# A nanobody against a phytocyanin domain

The surface covered by this nanobody was a patch of short strands and loops on a phytocyanin domain-containing protein from the Heliantheae alliance. It offered aromatic and aliphatic side chains, a stretch of backbone open to hydrogen bonding, and an acidic side chain.

Target sequence: MASSNLHIVVVTTLVVVASMHFSTTTAATSYLVGGANGWHLPSNPHHYEEWAKGKKFVKGDQFFFIYKKEEHNVAYVKRKEDFDKCNITAVDYVYKSGGVPSWIFNEVEIVYFICTIHCAKGQKVVIDVKAS

Starting nanobody: EVQLVESGGGVVQPGGSLRLSCAASGFLSSSYVWYWYRQAAGIERELIASILTPDLTYYVDSVKGRFTISRDNSENTMYLQMNSLRAEDTGLYYCAARRPATRRTFPAPEYWGQGTLVTVSS

Numbering runs sequentially along each chain, not by an antibody scheme. Every structure and every change in binding described here came from prediction, not measurement.

In the starting model, the binder's CDR1 and CDR2 lay over target Gln62, Phe64, Ile66 and Val100. CDR3 followed the target loop from Pro101 to Ile104 and reached target Tyr76, Tyr93, Tyr95 and Glu109. Each mutant was built on and compared with the reference, the best design up to that point.

## Around the hydrophobic patch

The first mutant changed leucine 52 to aspartate and tyrosine 58 to tryptophan in CDR2, and phenylalanine 106 to asparagine in CDR3. It came out far behind in the prediction. Binder Leu52 had rested on target Phe64, Tyr58 on target Ile66 and Val100, and Phe106 among target Tyr93, Tyr95 and Trp103. The mutant could not be placed reliably. Polar groups probably suited these greasy surfaces poorly, but no single replacement could be blamed.

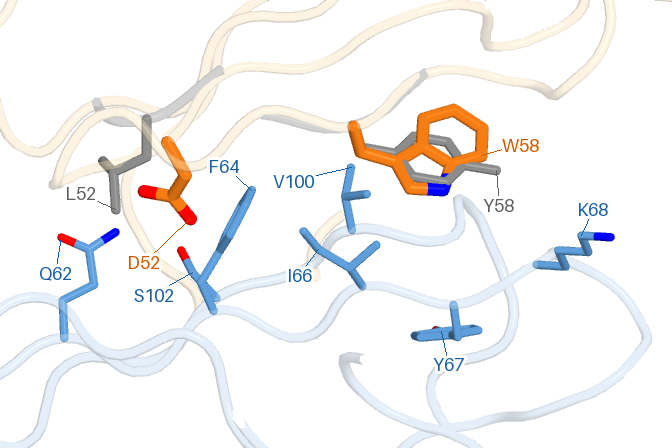
Tyrosine 58 to tryptophan and leucine 52 to aspartate on the reference pose, with old side chains gray, new ones orange, and target residues including Phe64, Ile66 and Val100 blue. Each close-up shows one of several predicted models, with close polar atoms joined by dashes; a bond that most other predictions lack is treated as absent in the text.

Changing tyrosine 35 to phenylalanine in CDR1 gave a mutant far inferior by the score. The tyrosine had leaned on target Val100 and hydrogen-bonded to its backbone. Removing only the hydroxyl left no trustworthy pose, which suggests that this bond helped fix the nanobody's position.

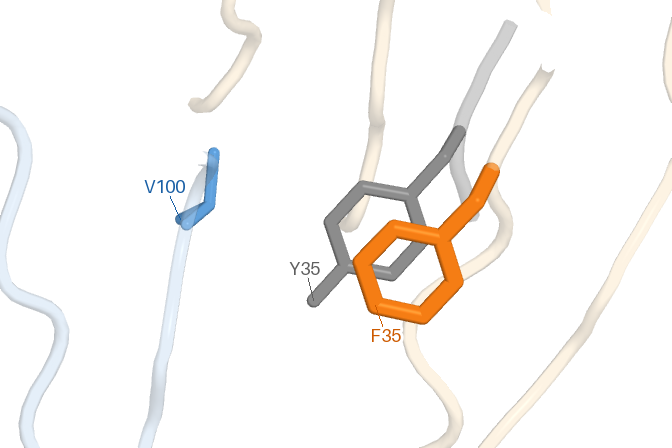
Tyrosine 35 to phenylalanine, beside target Val100.

With proline 107 to phenylalanine in CDR3, the design fell far behind in the prediction. The proline had fitted against target Tyr95 and Pro101, whereas the mutant's placement was uncertain. A large ring may have lacked room, or the loop may have needed proline's rigidity.

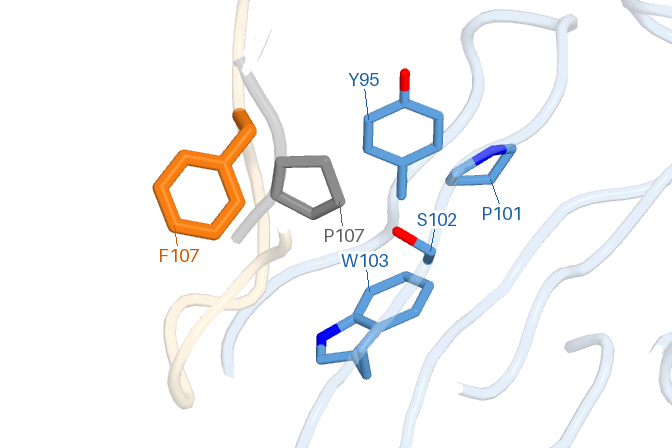
Proline 107 to phenylalanine, with target Tyr95, Pro101 and Trp103.

A mutant combining valine 33 to leucine, threonine 57 to tryptophan and proline 100 to tyrosine, one in each CDR, was far inferior by the score. Binder Val33 had contacted target Phe64, Thr57 had grazed target Ile66, and Pro100 had sat against target Gln62, Trp103 and Ile104. No dependable complex emerged. All three replacements added bulk, so crowding was plausible, though its source could not be isolated.

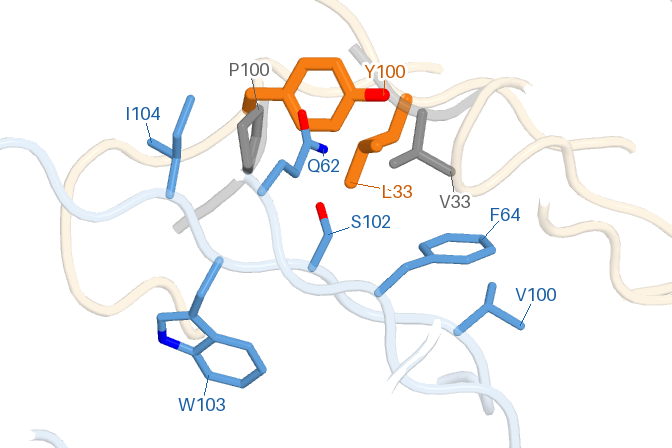
Proline 100 to tyrosine and valine 33 to leucine on the reference pose, near target Gln62, Phe64, Trp103 and Ile104.

## Around CDR1 and the middle of CDR3

Threonine 105 to tyrosine in CDR3 came out about level in the prediction and was not kept. The threonine had only brushed target Trp103, and the tyrosine found no lasting partner. An aromatic ring apparently added little where it had nothing to lie against.

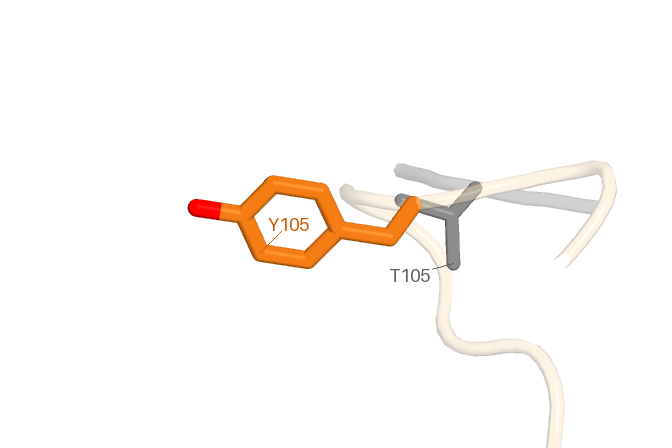
Threonine 105 to tyrosine, with no target residue near enough to draw.

By the score, serine 31 to phenylalanine in CDR1 was inferior. The backbone hydrogen bond to target Gln62 survived, and the new ring reached target Ala28 and Ile104. Elsewhere, however, binder Phe106 lost its contact with target Trp103, so the local gain may have come at the expense of CDR3's fit.

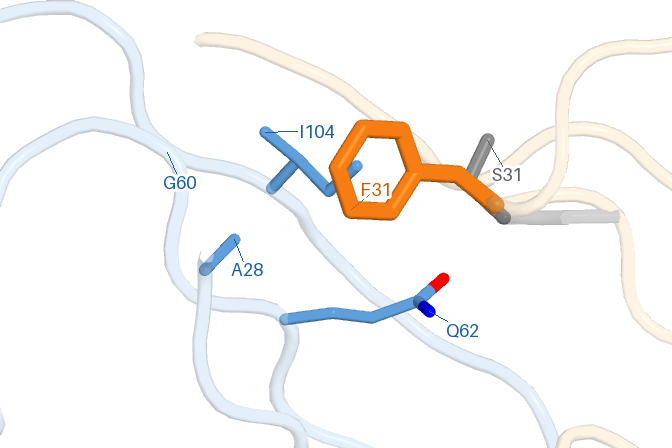
Serine 31 to phenylalanine, among target Ala28, Gly60, Gln62 and Ile104.

Valine 33 to tryptophan, leucine 52 to glutamine and proline 107 to arginine together came out far behind in the prediction. The valine and leucine had shared target Phe64, while the proline had met target Tyr95 and Pro101. Larger or more polar groups probably disrupted these nonpolar contacts, but without a credible pose that remained a guess.

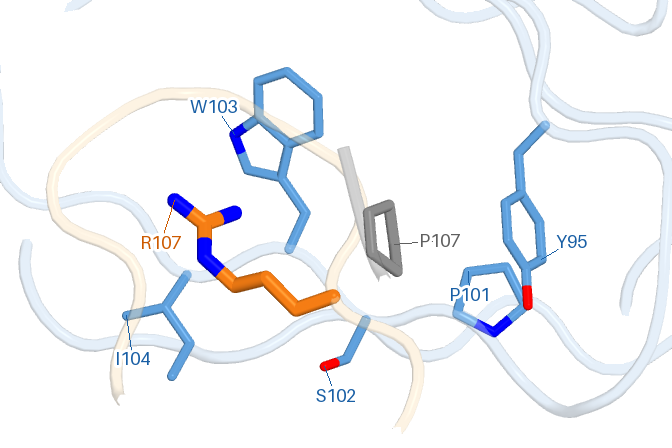
Proline 107 to arginine, with target Tyr95, Pro101 and Trp103.

Alanine 101 to glycine in CDR3 came out ahead in the prediction and became the reference. The backbone hydrogen bonds to target Ser102 and Ile104 persisted, while the alanine's contact with target Trp103 disappeared. The contacts alone did not explain the gain, although glycine's conformational freedom may have let the two backbones pair with less strain.

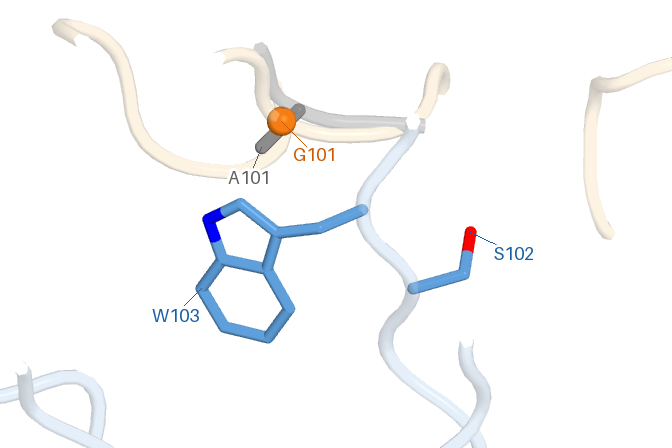
Alanine 101 to glycine, beside target Ser102 and Trp103.

## The CDR2 side

Serine 50 to isoleucine, made on the Gly101 reference, proved far inferior by the score. The serine had scarcely reached target Val100, and the isoleucine pressed against it. Meanwhile binder Leu52 left target Gln62, binder Leu56 left target Phe64, and binder Arg98 moved its hydrogen bond from target Tyr95 to Ser102. The branched side chain seemed to act as a wedge that displaced its neighbours.

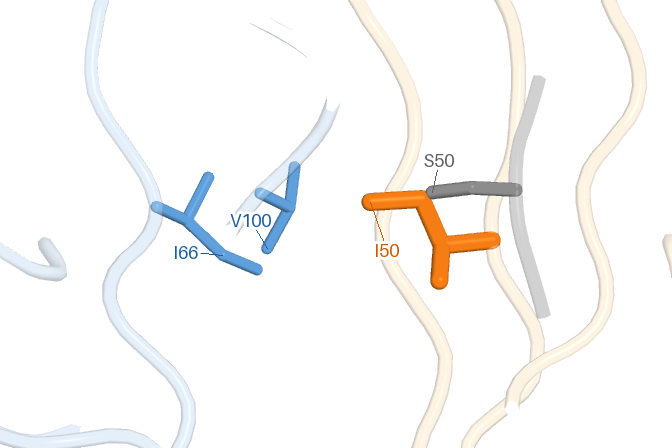
Serine 50 to isoleucine, near target Ile66 and Val100.

The prediction put tyrosine 58 to isoleucine roughly even with the reference, which stayed unchanged. Isoleucine retained the contact with target Ile66 but not Val100. Binder Leu52 shifted from target Gln62 to Val100, and binder Pro107 gained target Pro101. Against that, binder Tyr35 lost its hydrogen bond and binder Leu56 came off target Phe64. Gains and losses apparently cancelled, so the Tyr35 bond was not indispensable in every setting.

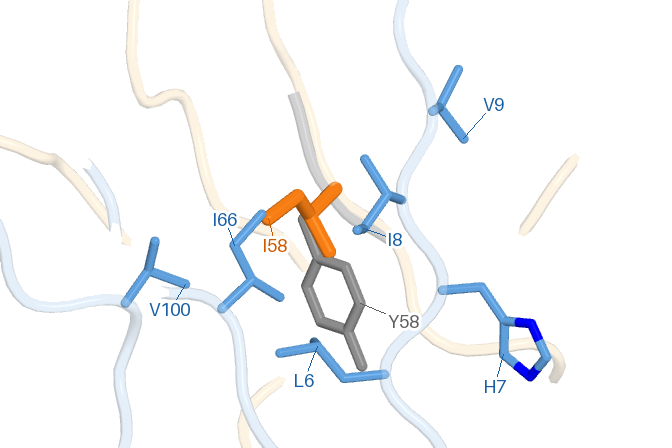
Tyrosine 58 to isoleucine, with the old binder laid onto the new pose near target Ile66, Val100 and Leu6 through Val9.

## Along CDR3 and across to CDR2

Arginine 98 to glutamate, at the start of CDR3, was far superior by the score and became the reference. Both side chains hydrogen-bonded to target Tyr95, so the visible differences lay elsewhere. Binder Asp61 formed a salt bridge with target Lys68, and binder Leu56 reached target Val100. Binder Tyr58 traded target Ile66 and Val100 for Gly99, while binder Leu52 left target Gln62. The shorter, oppositely charged side chain may have allowed a better overall seating, though length and charge were not tested separately.

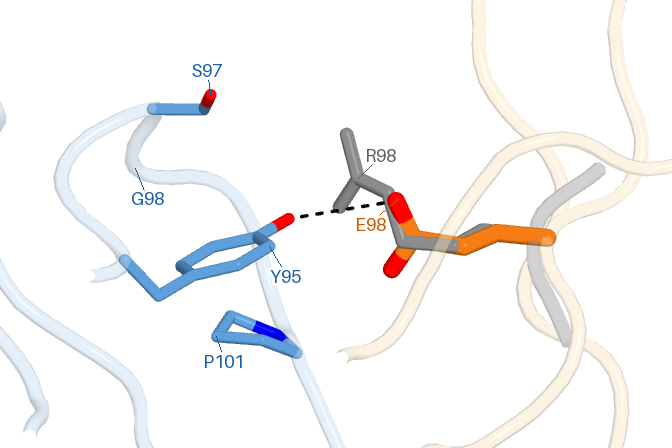
Arginine 98 to glutamate, with target Tyr95, Ser97, Gly98 and Pro101.

The next mutant joined leucine 56 to methionine in CDR2 with arginine 104 to aspartate and threonine 105 to arginine in CDR3. It came out ahead in the prediction, and all three replacements were carried forward. The leucine had touched target Leu32, Phe64 and Val100, whereas methionine kept only Phe64. Before and after, binder position 104 merely skimmed target Tyr76, and position 105 target Tyr76 and Trp103. These contacts neither explained the gain nor assigned it to one replacement.

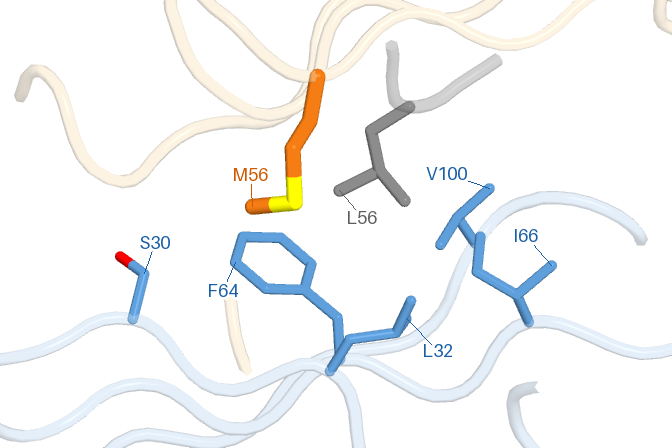
Leucine 56 to methionine, near target Leu32, Phe64 and Val100.

Proline 109 to arginine, late in CDR3, was about equal by the score and was left out. The proline's contact with target Ser97 gave way to hydrogen bonds with target Tyr95 and the backbone of target Gly98. However, binder Met56 lost target Phe64 and binder Pro100 lost target Trp103. The new polar bonds probably only repaid the lost packing.

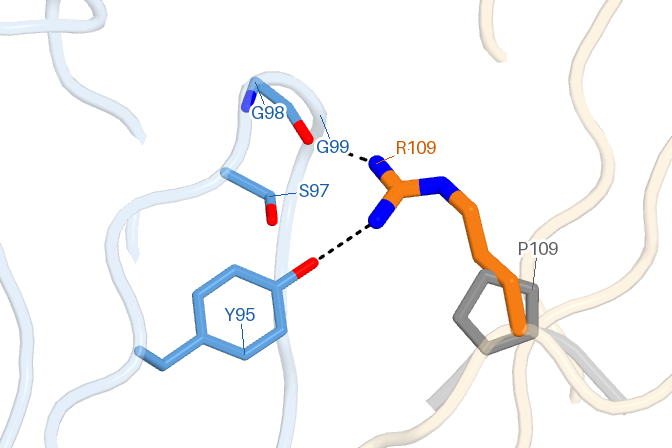
Proline 109 to arginine, beside target Tyr95, Ser97, Gly98 and Gly99.

Changing proline 107 to leucine put the mutant behind in the prediction. Leucine kept target Tyr95 and Trp103 and made a backbone hydrogen bond to target Tyr93, but gave up target Pro101. Next door, binder Phe106 lost target Tyr95. New contacts from binder Leu52 to target Gln62 and from binder Met56 to target Ser30 and Tyr31 did not compensate. As the earlier replacements here had suggested, a compact, rigid proline seemed to suit this aromatic patch best.

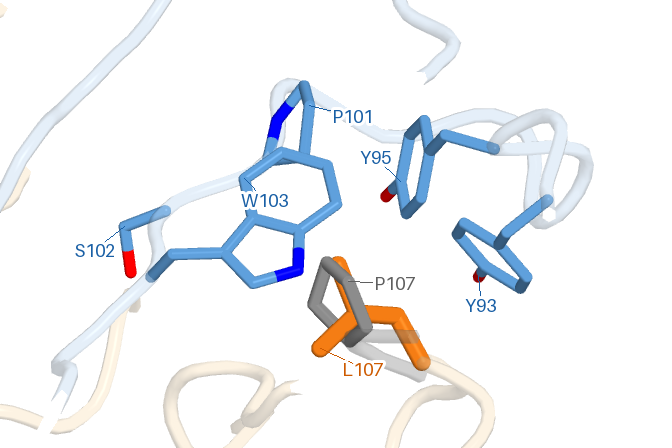
Proline 107 to leucine, among target Tyr93, Tyr95, Pro101 and Trp103.

Threonine 102 to phenylalanine in CDR3 was inferior by the score. Both residues made only glancing contact with target Tyr76, Trp103, Ile104 and Phe105, but in the mutant binder Arg103 lost its backbone hydrogen bond to target Tyr76. The ring may have disturbed the loop without earning any packing of its own.

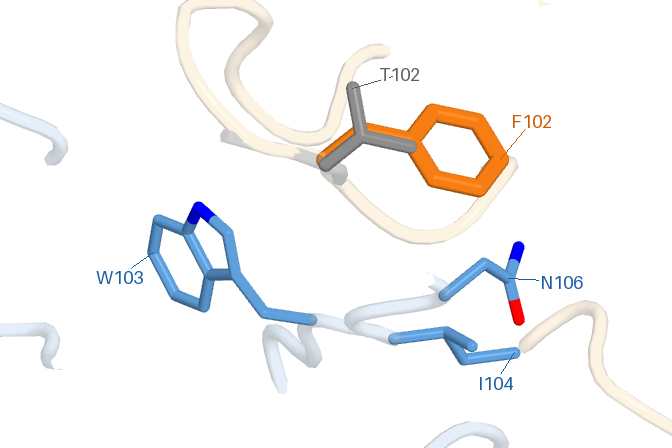
Threonine 102 to phenylalanine, near target Trp103, Ile104 and Asn106.

## The interface as a whole

The best design carried leucine 56 to methionine, arginine 98 to glutamate, alanine 101 to glycine, arginine 104 to aspartate and threonine 105 to arginine. It came out far ahead of the start in the prediction, with a confidently modelled interface.

Final nanobody: EVQLVESGGGVVQPGGSLRLSCAASGFLSSSYVWYWYRQAAGIERELIASILTPDMTYYVDSVKGRFTISRDNSENTMYLQMNSLRAEDTGLYYCAAERPGTRDRFPAPEYWGQGTLVTVSS

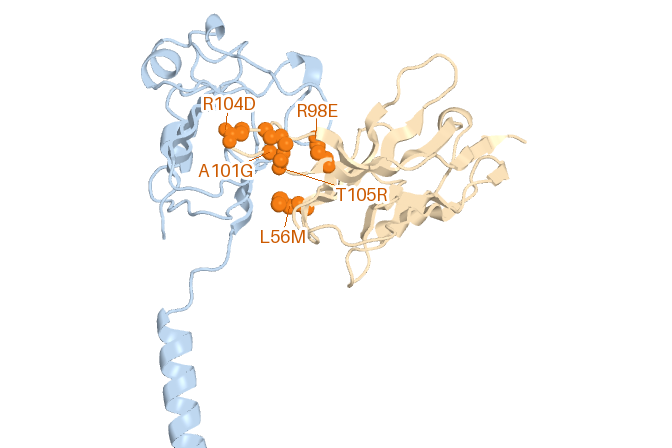
The final complex, with the target pale blue, the binder pale orange and side chains that differ from the start as orange spheres.

The predictions favored a binder that covers target Phe64 with moderately sized nonpolar side chains at positions 33, 52 and 56, and offers the Tyr35 hydroxyl to the backbone of target Val100. Binder position 58 accepted tyrosine or isoleucine against target Ile66. In CDR3, they favored glutamate over arginine at 98 beside target Tyr95, and glycine at 101 paired with the backbone of target Ser102 and Ile104. Binder Pro100, Phe106 and Pro107 supplied the packing around target Trp103, while binder Arg103 held a salt bridge to target Glu109.

They argued against extra bulk at binder positions 31, 50 and 102, against replacing Pro107 and, less certainly because the replacements came in groups, against polar residues at 52 and 106. A new contact was worth little in these models when it cost packing elsewhere.